The binder covered an exposed strand near the N-terminus of an ERCC4 domain-containing protein from the Bacillus cereus group, together with the adjacent face of that target's C-terminal helix. All structures and binding outcomes here were computed predictions, and none was measured in an assay.

Target sequence: MIDSRQVLTAGVERKNGVDELVESIKDRTRFENELIRASNYPFVLIVEDLEGYQKILNGMYRSKYEPKSLLGSLKTFEVRYGFSTVFIDPITTGNYIYHHFLYMARELLKKGMI

Starting binder, 77 residues: MSPEEIIKRFLEEVKREYGGGEVKEREEKFRENGNDIIKRTLEIRLSKNRKLRITIEIIIDLSSRLITLRIIVEEES

Structure prediction before any mutation:
């Protein structure tokens, strides 16, 4: 019945600023399990704060989680599970996700999957 | 930009590329296991004995706010 089947999967996950990112990293077992599942497809972590990277470096978040430990955990996860973190203005996130998904879908279509 | 708009734009491109023949389309929206799921299936007849089925899904995990795009392309005879 089905002669061929191709599946594209892609994912994005949004964190409401650095505070939510920190809470996710503190909930390590749950968060890492999510990242393991996402490692099977292109995945981007969006932190909705344009200045979020500087806030990580300078400890500008509510938790007492040590900045070097926070950055180290984030970068370790990026390498280990094969994803990137982007820091996006909340107003712009919808546009980012739209274009991210649209162009991935367009490449599938252009590759002549049929 | 909403999930519905992503699906709409993608399907417009598919129809421009393949839409010379009979085209059927359906939509499903439902909530399952803490996810909101928007699913559109497009069936395009390529010839008497061949058809293309394209399913695009956007899956929103309500707790983690993970958004997953899935596109499934199947050819049948």
């Amino acid at each position: 019945m089905i002669d061929s089947r191709q599946v594209l999967t892609a994912g994005v996950e949004r964190k409401n600023g650095v505070d939510e990112l920190v809470e996710s990293i503190k909930d390590r077992t749950r968060f890492e399990n999510e990242l393991i599942r996402a490692s099977n497809y292109p995945f981007v972590l969006i932190v909705e704060d344009l200045e979020g990277y500087q806030k990580i470096l300078n400890g500008m978040y509510r938790s007492k989680y040590e900045p070097k430990s926070l950055l180290g955990s984030l970068k370790t996860f990026e390498v280990r599970y094969g994803f990137s973190t982007v820091f996006i203005d909340p107003i712009t996130t919808g546009n980012y996700i739209y274009h991210h998904f649209l162009y991935m879908a367009r490449e599938l279509l252009k590759k002549g999957m049929i | 930009m909403s999930p519905e708009e992503i699906i709409k734009r993608f399907l417009e491109e598919v129809k421009r590329e393949y839409g010379g023949g009979e085209v059927k389309e359906r939509e499903e929206k439902f909530r399952e296991n803490g996810n909101d799921i928007i699913k559109r299936t497009l069936e395009i007849r390529l010839s008497k004995n061949r058809k293309l089925r394209i399913t695009i899904e956007i899956i929103i995990d309500l707790s983690s706010r993970l958004i997953t795009l899935r596109i499934i392309v199947e050819e049948e005879s």

The binder's fourth strand paired with the target strand through backbone hydrogen bonds, while its first helix lay against target Tyr98, Phe101, Ala105, Arg106 and Leu109. Each step applied swaps to the running best binder and was compared with it.

In step 1, the binder edited by p.Met1Asn and p.Gly21Glu was predicted to bind more strongly. Met1 had rested on target Tyr98, whereas Asn1 only grazed it, and position 21 made no steady contact in either form. Binder Arg65 gained a backbone hydrogen bond to target Arg14, but the swapped residues' own contacts did not explain the gain. Both swaps were carried forward.

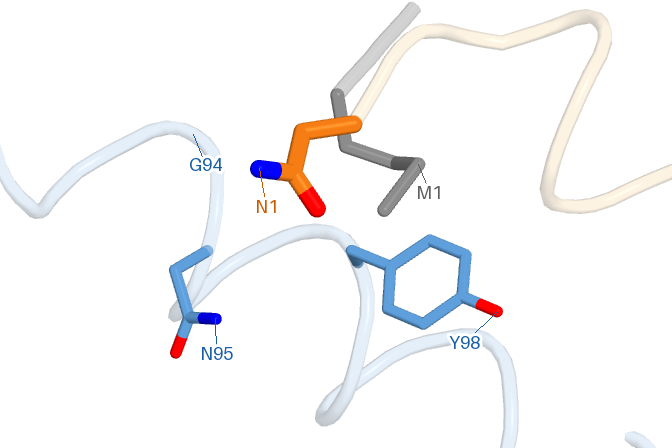
The p.Met1Asn swap near target Gly94, Asn95 and Tyr98, with the old side chain gray, the new one orange and target residues blue. The close-ups each come from a single predicted structure, whose polar contacts are dashed; the text counts only contacts that most of the models share.

In step 2, with p.Glu5Ile, p.Glu13Gln and p.Tyr18Lys, predicted binding stayed put. Ile5 settled on target Tyr98, Gln13 replaced a salt bridge to target Arg106 with a hydrogen bond, and Lys18 hydrogen-bonded to the backbone of target Ile114. Binder Ile72 lost its packing on the target strand, so gains and losses may have cancelled. The running best was unchanged.

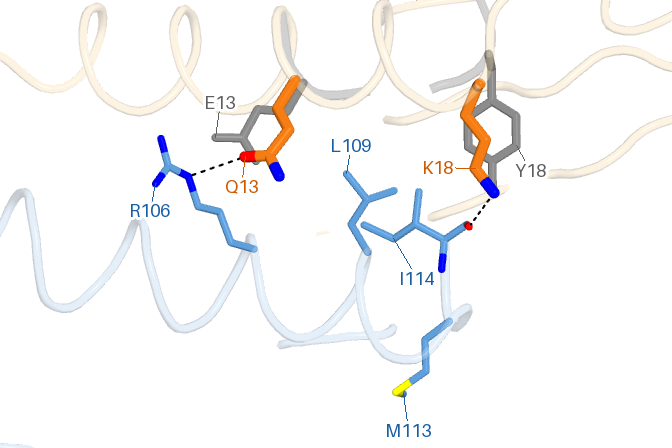
The p.Glu13Gln and p.Tyr18Lys swaps with target Arg106, Leu109, Met113 and Ile114.

In step 3, the combination of p.Glu13Arg, p.Glu74Phe and p.Glu75Ile was neutral for predicted binding. Salt bridges to target Arg106 and Arg5 disappeared, and Ile75 kept its backbone bond to target Ser4 but not Asp3. Arg13 sat near the like-charged Arg106 but packed against target Tyr98 and Leu102, which may have compensated. None of the swaps was kept.

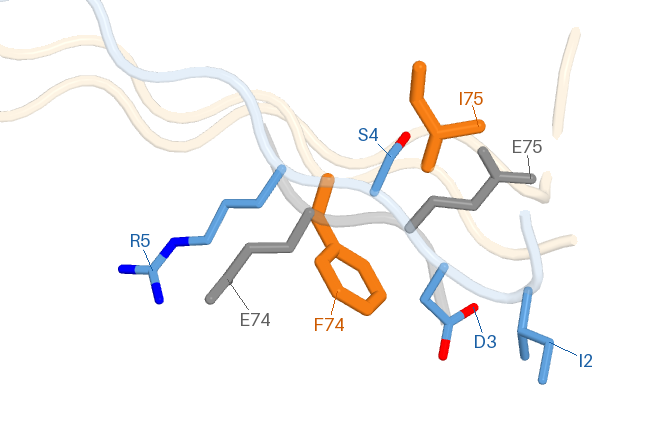
The p.Glu74Phe and p.Glu75Ile swaps with target Ile2, Asp3, Ser4 and Arg5.

In step 4, the p.Leu69Phe, p.Glu75Thr and p.Glu76Tyr form was predicted to grip the target more tightly. All three positions lay in the pairing strand. Phe69 retained leucine's contact with target Phe101 and also reached Ala105, whose small side chain plausibly left room for a ring. Thr75, of a type well suited to strands, preserved the backbone bonds to target Asp3 and Ser4. Tyr76 packed against target Ile2, which glutamate had only brushed. No swap could be credited alone, and this design became the running best.

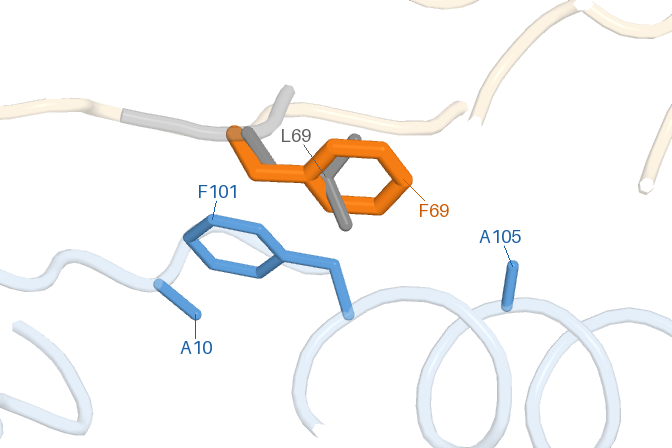
The p.Leu69Phe swap with target Ala10, Phe101 and Ala105.

In step 5, with p.Phe69Leu, p.Ile71Phe and p.Tyr76Leu in place, predicted binding was weaker than for the running best. Leu69 fell short of target Ala105, and Phe71 lost isoleucine's packing against target Leu8, while Leu76 still met target Ile2. A ring appeared to fit better at position 69 than at 71, and the swaps were dropped.

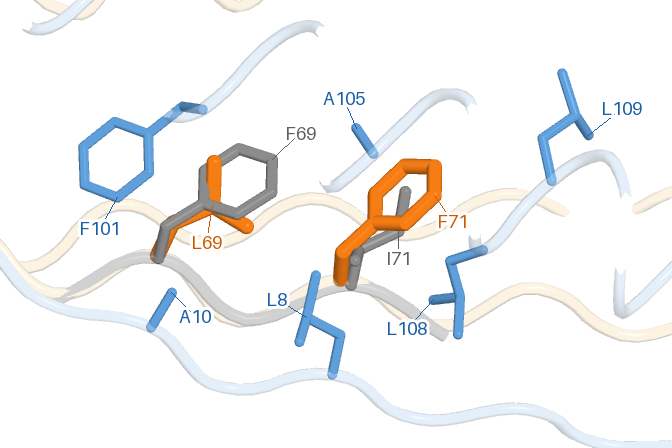
The p.Ile71Phe and p.Phe69Leu swaps with target Leu8, Ala10, Phe101, Ala105 and Leu108.

In step 6, on adoption of p.Asn1Met, p.Ile6Leu and p.Thr75Glu, the target was predicted to be held far more weakly. Met1 still lay on target Tyr98, Leu6 added target Leu102, and Glu75 kept the same backbone bonds. Glutamate may have been disfavored near the acidic target Asp3, but the contacts did not account for so large a loss. The set was discarded.

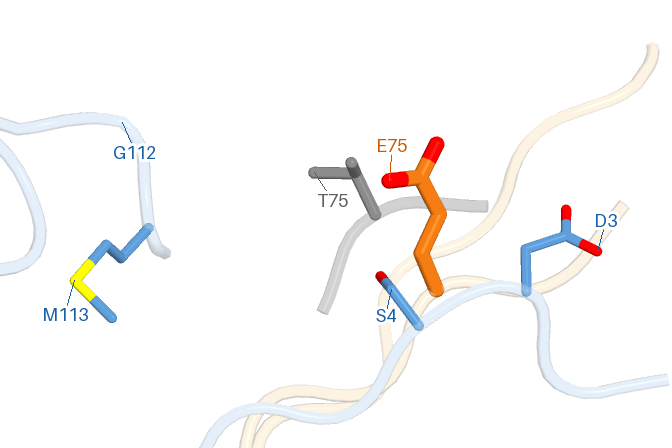
The p.Thr75Glu swap with target Asp3, Ser4, Gly112 and Met113.

In step 7, the binder edited by p.Tyr18Lys and p.Leu66Lys was expected to bind less strongly. Lys18 gave up tyrosine's packing on target Leu109 and Met113 for a hydrogen bond to the backbone of Ile114. Lys66 stayed against target Glu13 and Phe43 and added a hydrogen bond to Tyr41. Because Lys18 had been tolerated in step 2, albeit in another background, a charge beside Phe43 was a plausible cost. Neither swap was retained.

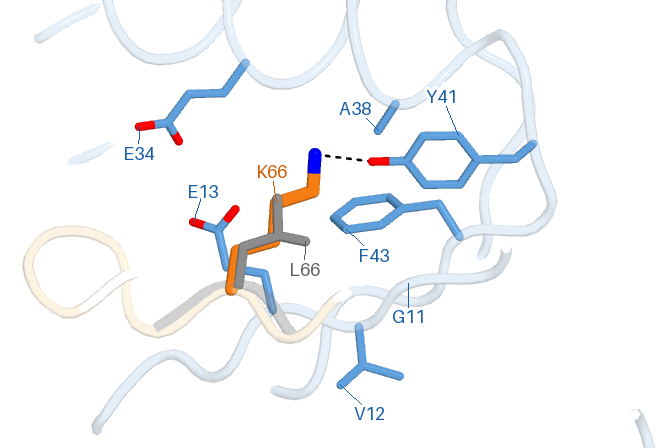
The p.Leu66Lys swap with target Glu13, Ala38, Tyr41 and Phe43.

In step 8, with p.Ile72Glu and p.Val73Ile, predicted binding fell sharply. The binder took a different pose, in which Ile73 made its backbone bond with target Leu8 instead of Gln6, indicating a slip in strand register. Glu72 still touched target Val7 but lost the packing on Arg5, despite their opposite charges. The running best stood.

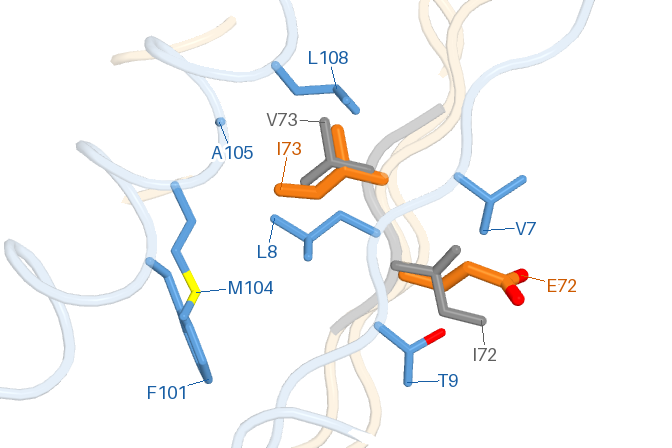
The p.Val73Ile and p.Ile72Glu swaps with target Val7, Leu8, Ala105 and Leu108, the old binder overlaid on the new pose.

In step 9, the set of p.Val14Met, p.Leu52Lys and p.Arg65Ser was detrimental to modelled binding. Met14 reached target Ala105, and Lys52 exchanged nonpolar contact with target Met113 for a hydrogen bond to the backbone of Gly112. Ser65 lost the salt bridge to target Glu20 but engaged Arg14. Several binder contacts with target Tyr98 also vanished, suggesting that the first helix had been disturbed. These swaps were set aside.

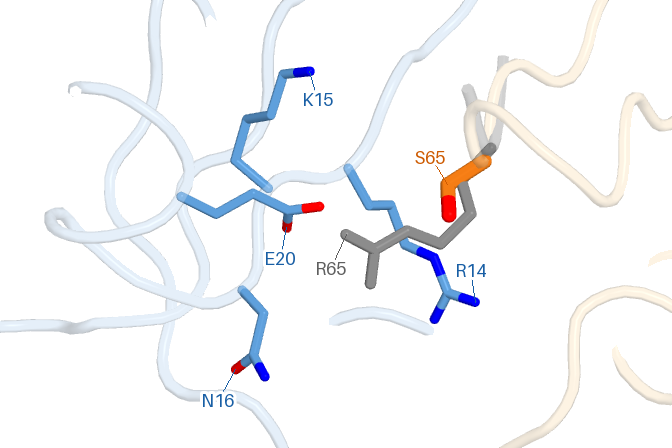
The p.Arg65Ser swap with target Arg14, Lys15, Asn16 and Glu20.

In step 10, the p.Glu5Ala, p.Arg9Asn and p.Arg65Phe form was predicted to grip just as tightly. Ala5 made only slight contact with target Tyr98, while Asn9 kept arginine's hydrogen bond to it and removed a positive charge near target Arg106. Phe65 lay against target Arg14 and bonded to its backbone, so the lost bridge to Glu20 appeared replaceable. Nothing was carried forward.

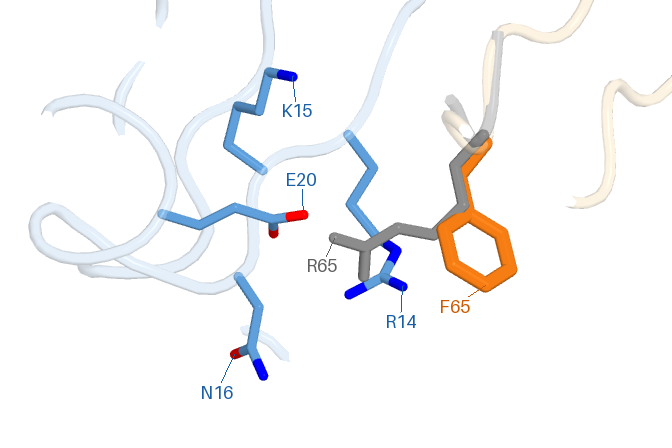
The p.Arg65Phe swap with target Arg14, Lys15, Asn16 and Glu20.

In step 11, with p.Tyr18Trp, p.Arg70Glu and p.Val73Ile in place, predicted binding was far weaker than for the running best. The pose changed, with Trp18 on target Arg106 and Leu109, Glu70 hydrogen-bonded to target Tyr41, and Ile73 again paired with target Leu8. The same slip in both designs containing Ile73 suggested that it was too bulky for valine's site beside target Leu108 and Leu109, although it was never tested alone. The set was rejected.

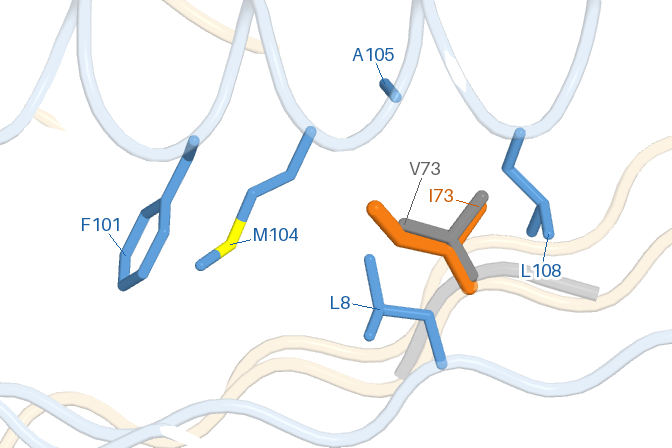
The p.Val73Ile swap with target Leu8, Met104, Ala105 and Leu108, the old binder overlaid on the new pose.

In step 12, on adoption of p.Ile6Leu and p.Ser64Thr, the target was predicted to be held about equally tightly. Leu6 added target Leu102 to its contacts with Tyr98 and Phe101, and Thr64, in a loop, came to rest on target Glu34. This tolerance of Leu6 pointed to Met1 or Glu75 as the likelier liability in step 6. The running best remained.

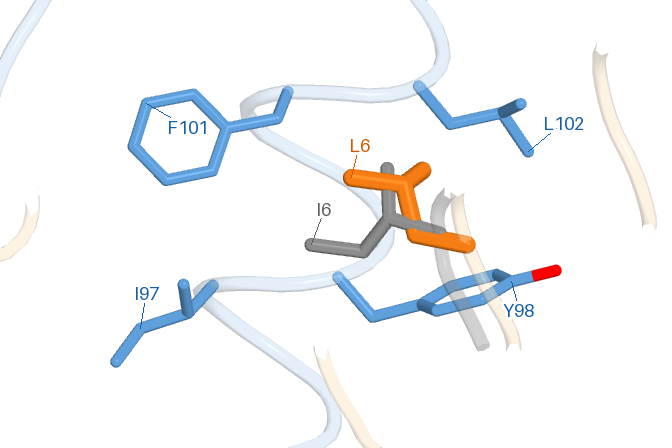
The p.Ile6Leu swap with target Ile97, Tyr98, Phe101 and Leu102.

In step 13, the binder edited by p.Phe10Val, p.Thr68Ile and p.Tyr76Lys was predicted to bind less strongly. Phe10 had spanned target Leu102, Ala105, Arg106 and Leu109, whereas Val10 met only Tyr98 and Leu102. Ile68 picked up target Tyr41, and Lys76 touched target Met1 and Ile2, but these contacts probably could not replace the ring's coverage of the helix. The swaps were not kept.

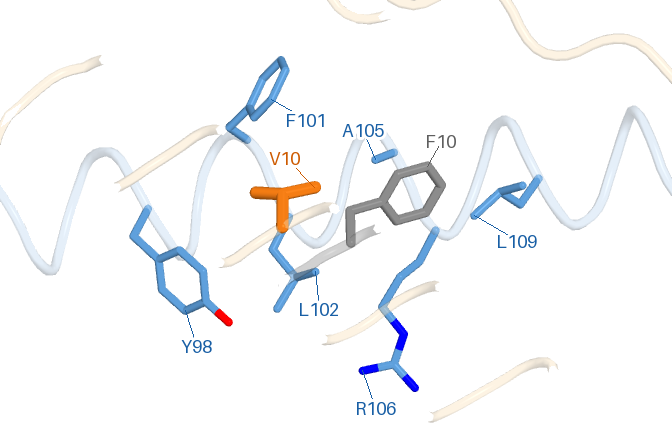
The p.Phe10Val swap with target Tyr98, Leu102, Ala105, Arg106 and Leu109.

In step 14, with p.Leu66Thr, p.Arg70Leu and p.Ser77Lys, computed binding went down. In an altered pose, Thr66 left target Phe43 and hydrogen-bonded to Lys15, Leu70 met target Tyr41, and Lys77 lost the backbone bond to target Met1. Removing the positive charge near target Arg5 thus brought no net benefit, perhaps because anchors at both ends of the strand were lost. The design was dropped.

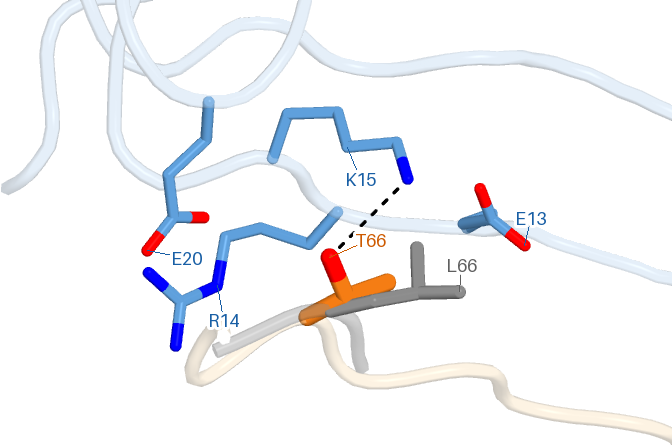
The p.Leu66Thr swap with target Glu13, Arg14, Lys15 and Glu20, the old binder overlaid on the new pose.

In step 15, the combination of p.Ile6Val, p.Tyr18His and p.Leu66Phe was detrimental to predicted binding. Val6 no longer reached target Phe101, and His18 kept target Met113 but lost Leu109. Phe66 extended its contacts to target Ala38 and Tyr41, which apparently did not offset the thinner packing along the helix. None was adopted.

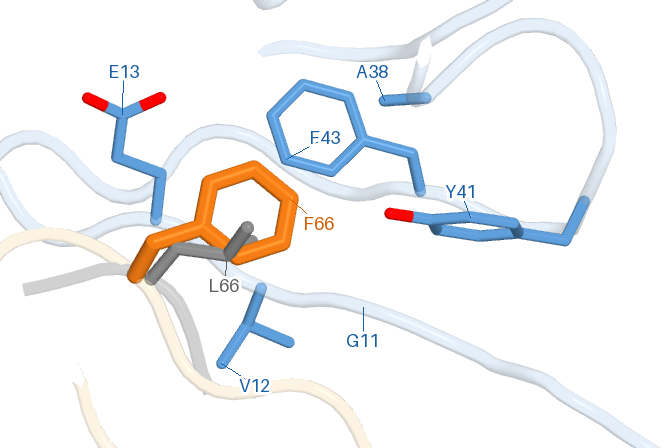
The p.Leu66Phe swap with target Glu13, Ala38, Tyr41 and Phe43.

In step 16, the p.Arg9Glu and p.Arg65Tyr form was predicted to grip just as tightly. Glu9 still packed against target Tyr98 and Leu102, losing both a hydrogen bond and the like-charge approach to Arg106. Tyr65 traded the bridge to target Glu20 for contact with Arg14. As in step 10, neither arginine appeared essential, and the running best was unchanged.

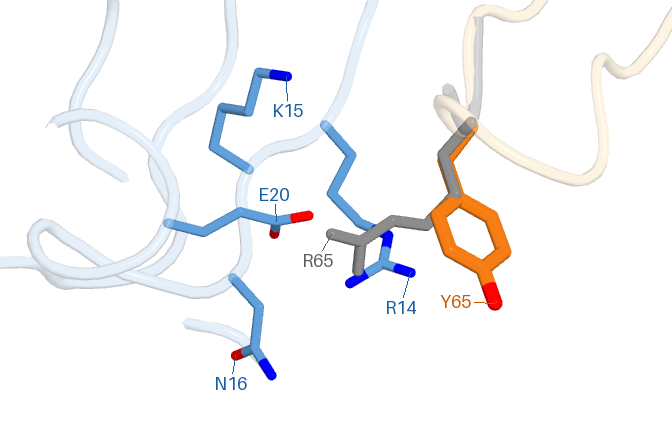
The p.Arg65Tyr swap with target Arg14, Lys15, Asn16 and Glu20.

The best design overall was that of step 4, carrying p.Met1Asn, p.Gly21Glu, p.Leu69Phe, p.Glu75Thr and p.Glu76Tyr. It was predicted to bind more strongly than the starting binder, with a confidently modelled interface.

Final binder: NSPEEIIKRFLEEVKREYGGEEVKEREEKFRENGNDIIKRTLEIRLSKNRKLRITIEIIIDLSSRLITFRIIVETYS

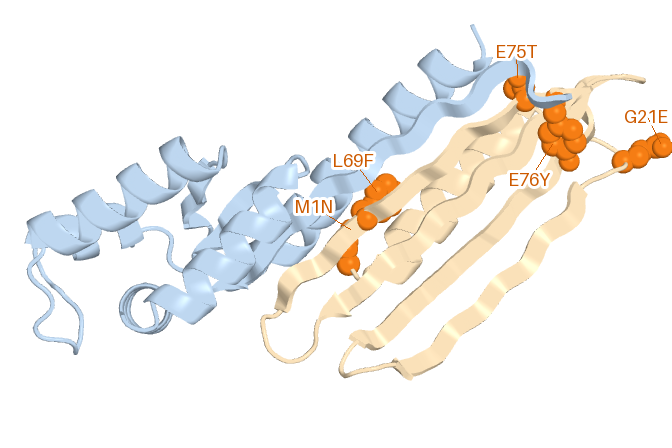
The whole final complex, with the target pale blue, the binder pale orange and side chains differing from the start as orange spheres.

Although swaps were always tested in groups, the predictions favored a binder strand held in register along target residues 1 to 12, with nonpolar side chains sized to the neighboring helix. Binder Ile67 and Phe69 covered target Phe101, Ile71 fitted among target Leu8, Ala105 and Leu108, and the compact Val73 met target Leu108 and Leu109. Leu66 against target Phe43, with Thr75 and Tyr76 near the target's N-terminus, completed the favored strand. In the binder helix, the predictions favored isoleucine or leucine at position 6 and a large ring at position 10, with Tyr18 and the nearby strand's Leu52 covering target Met113. Charge mattered less consistently, as binder positions 5, 9, 13, 65 and 74 accepted substitutions without net predicted loss. The changes to avoid, as inferred from those groups, were enlarging residue 71 or 73, shrinking residue 6 or 10, placing a charge at 52, 66 or 72, and returning to Met1 and Glu75 together.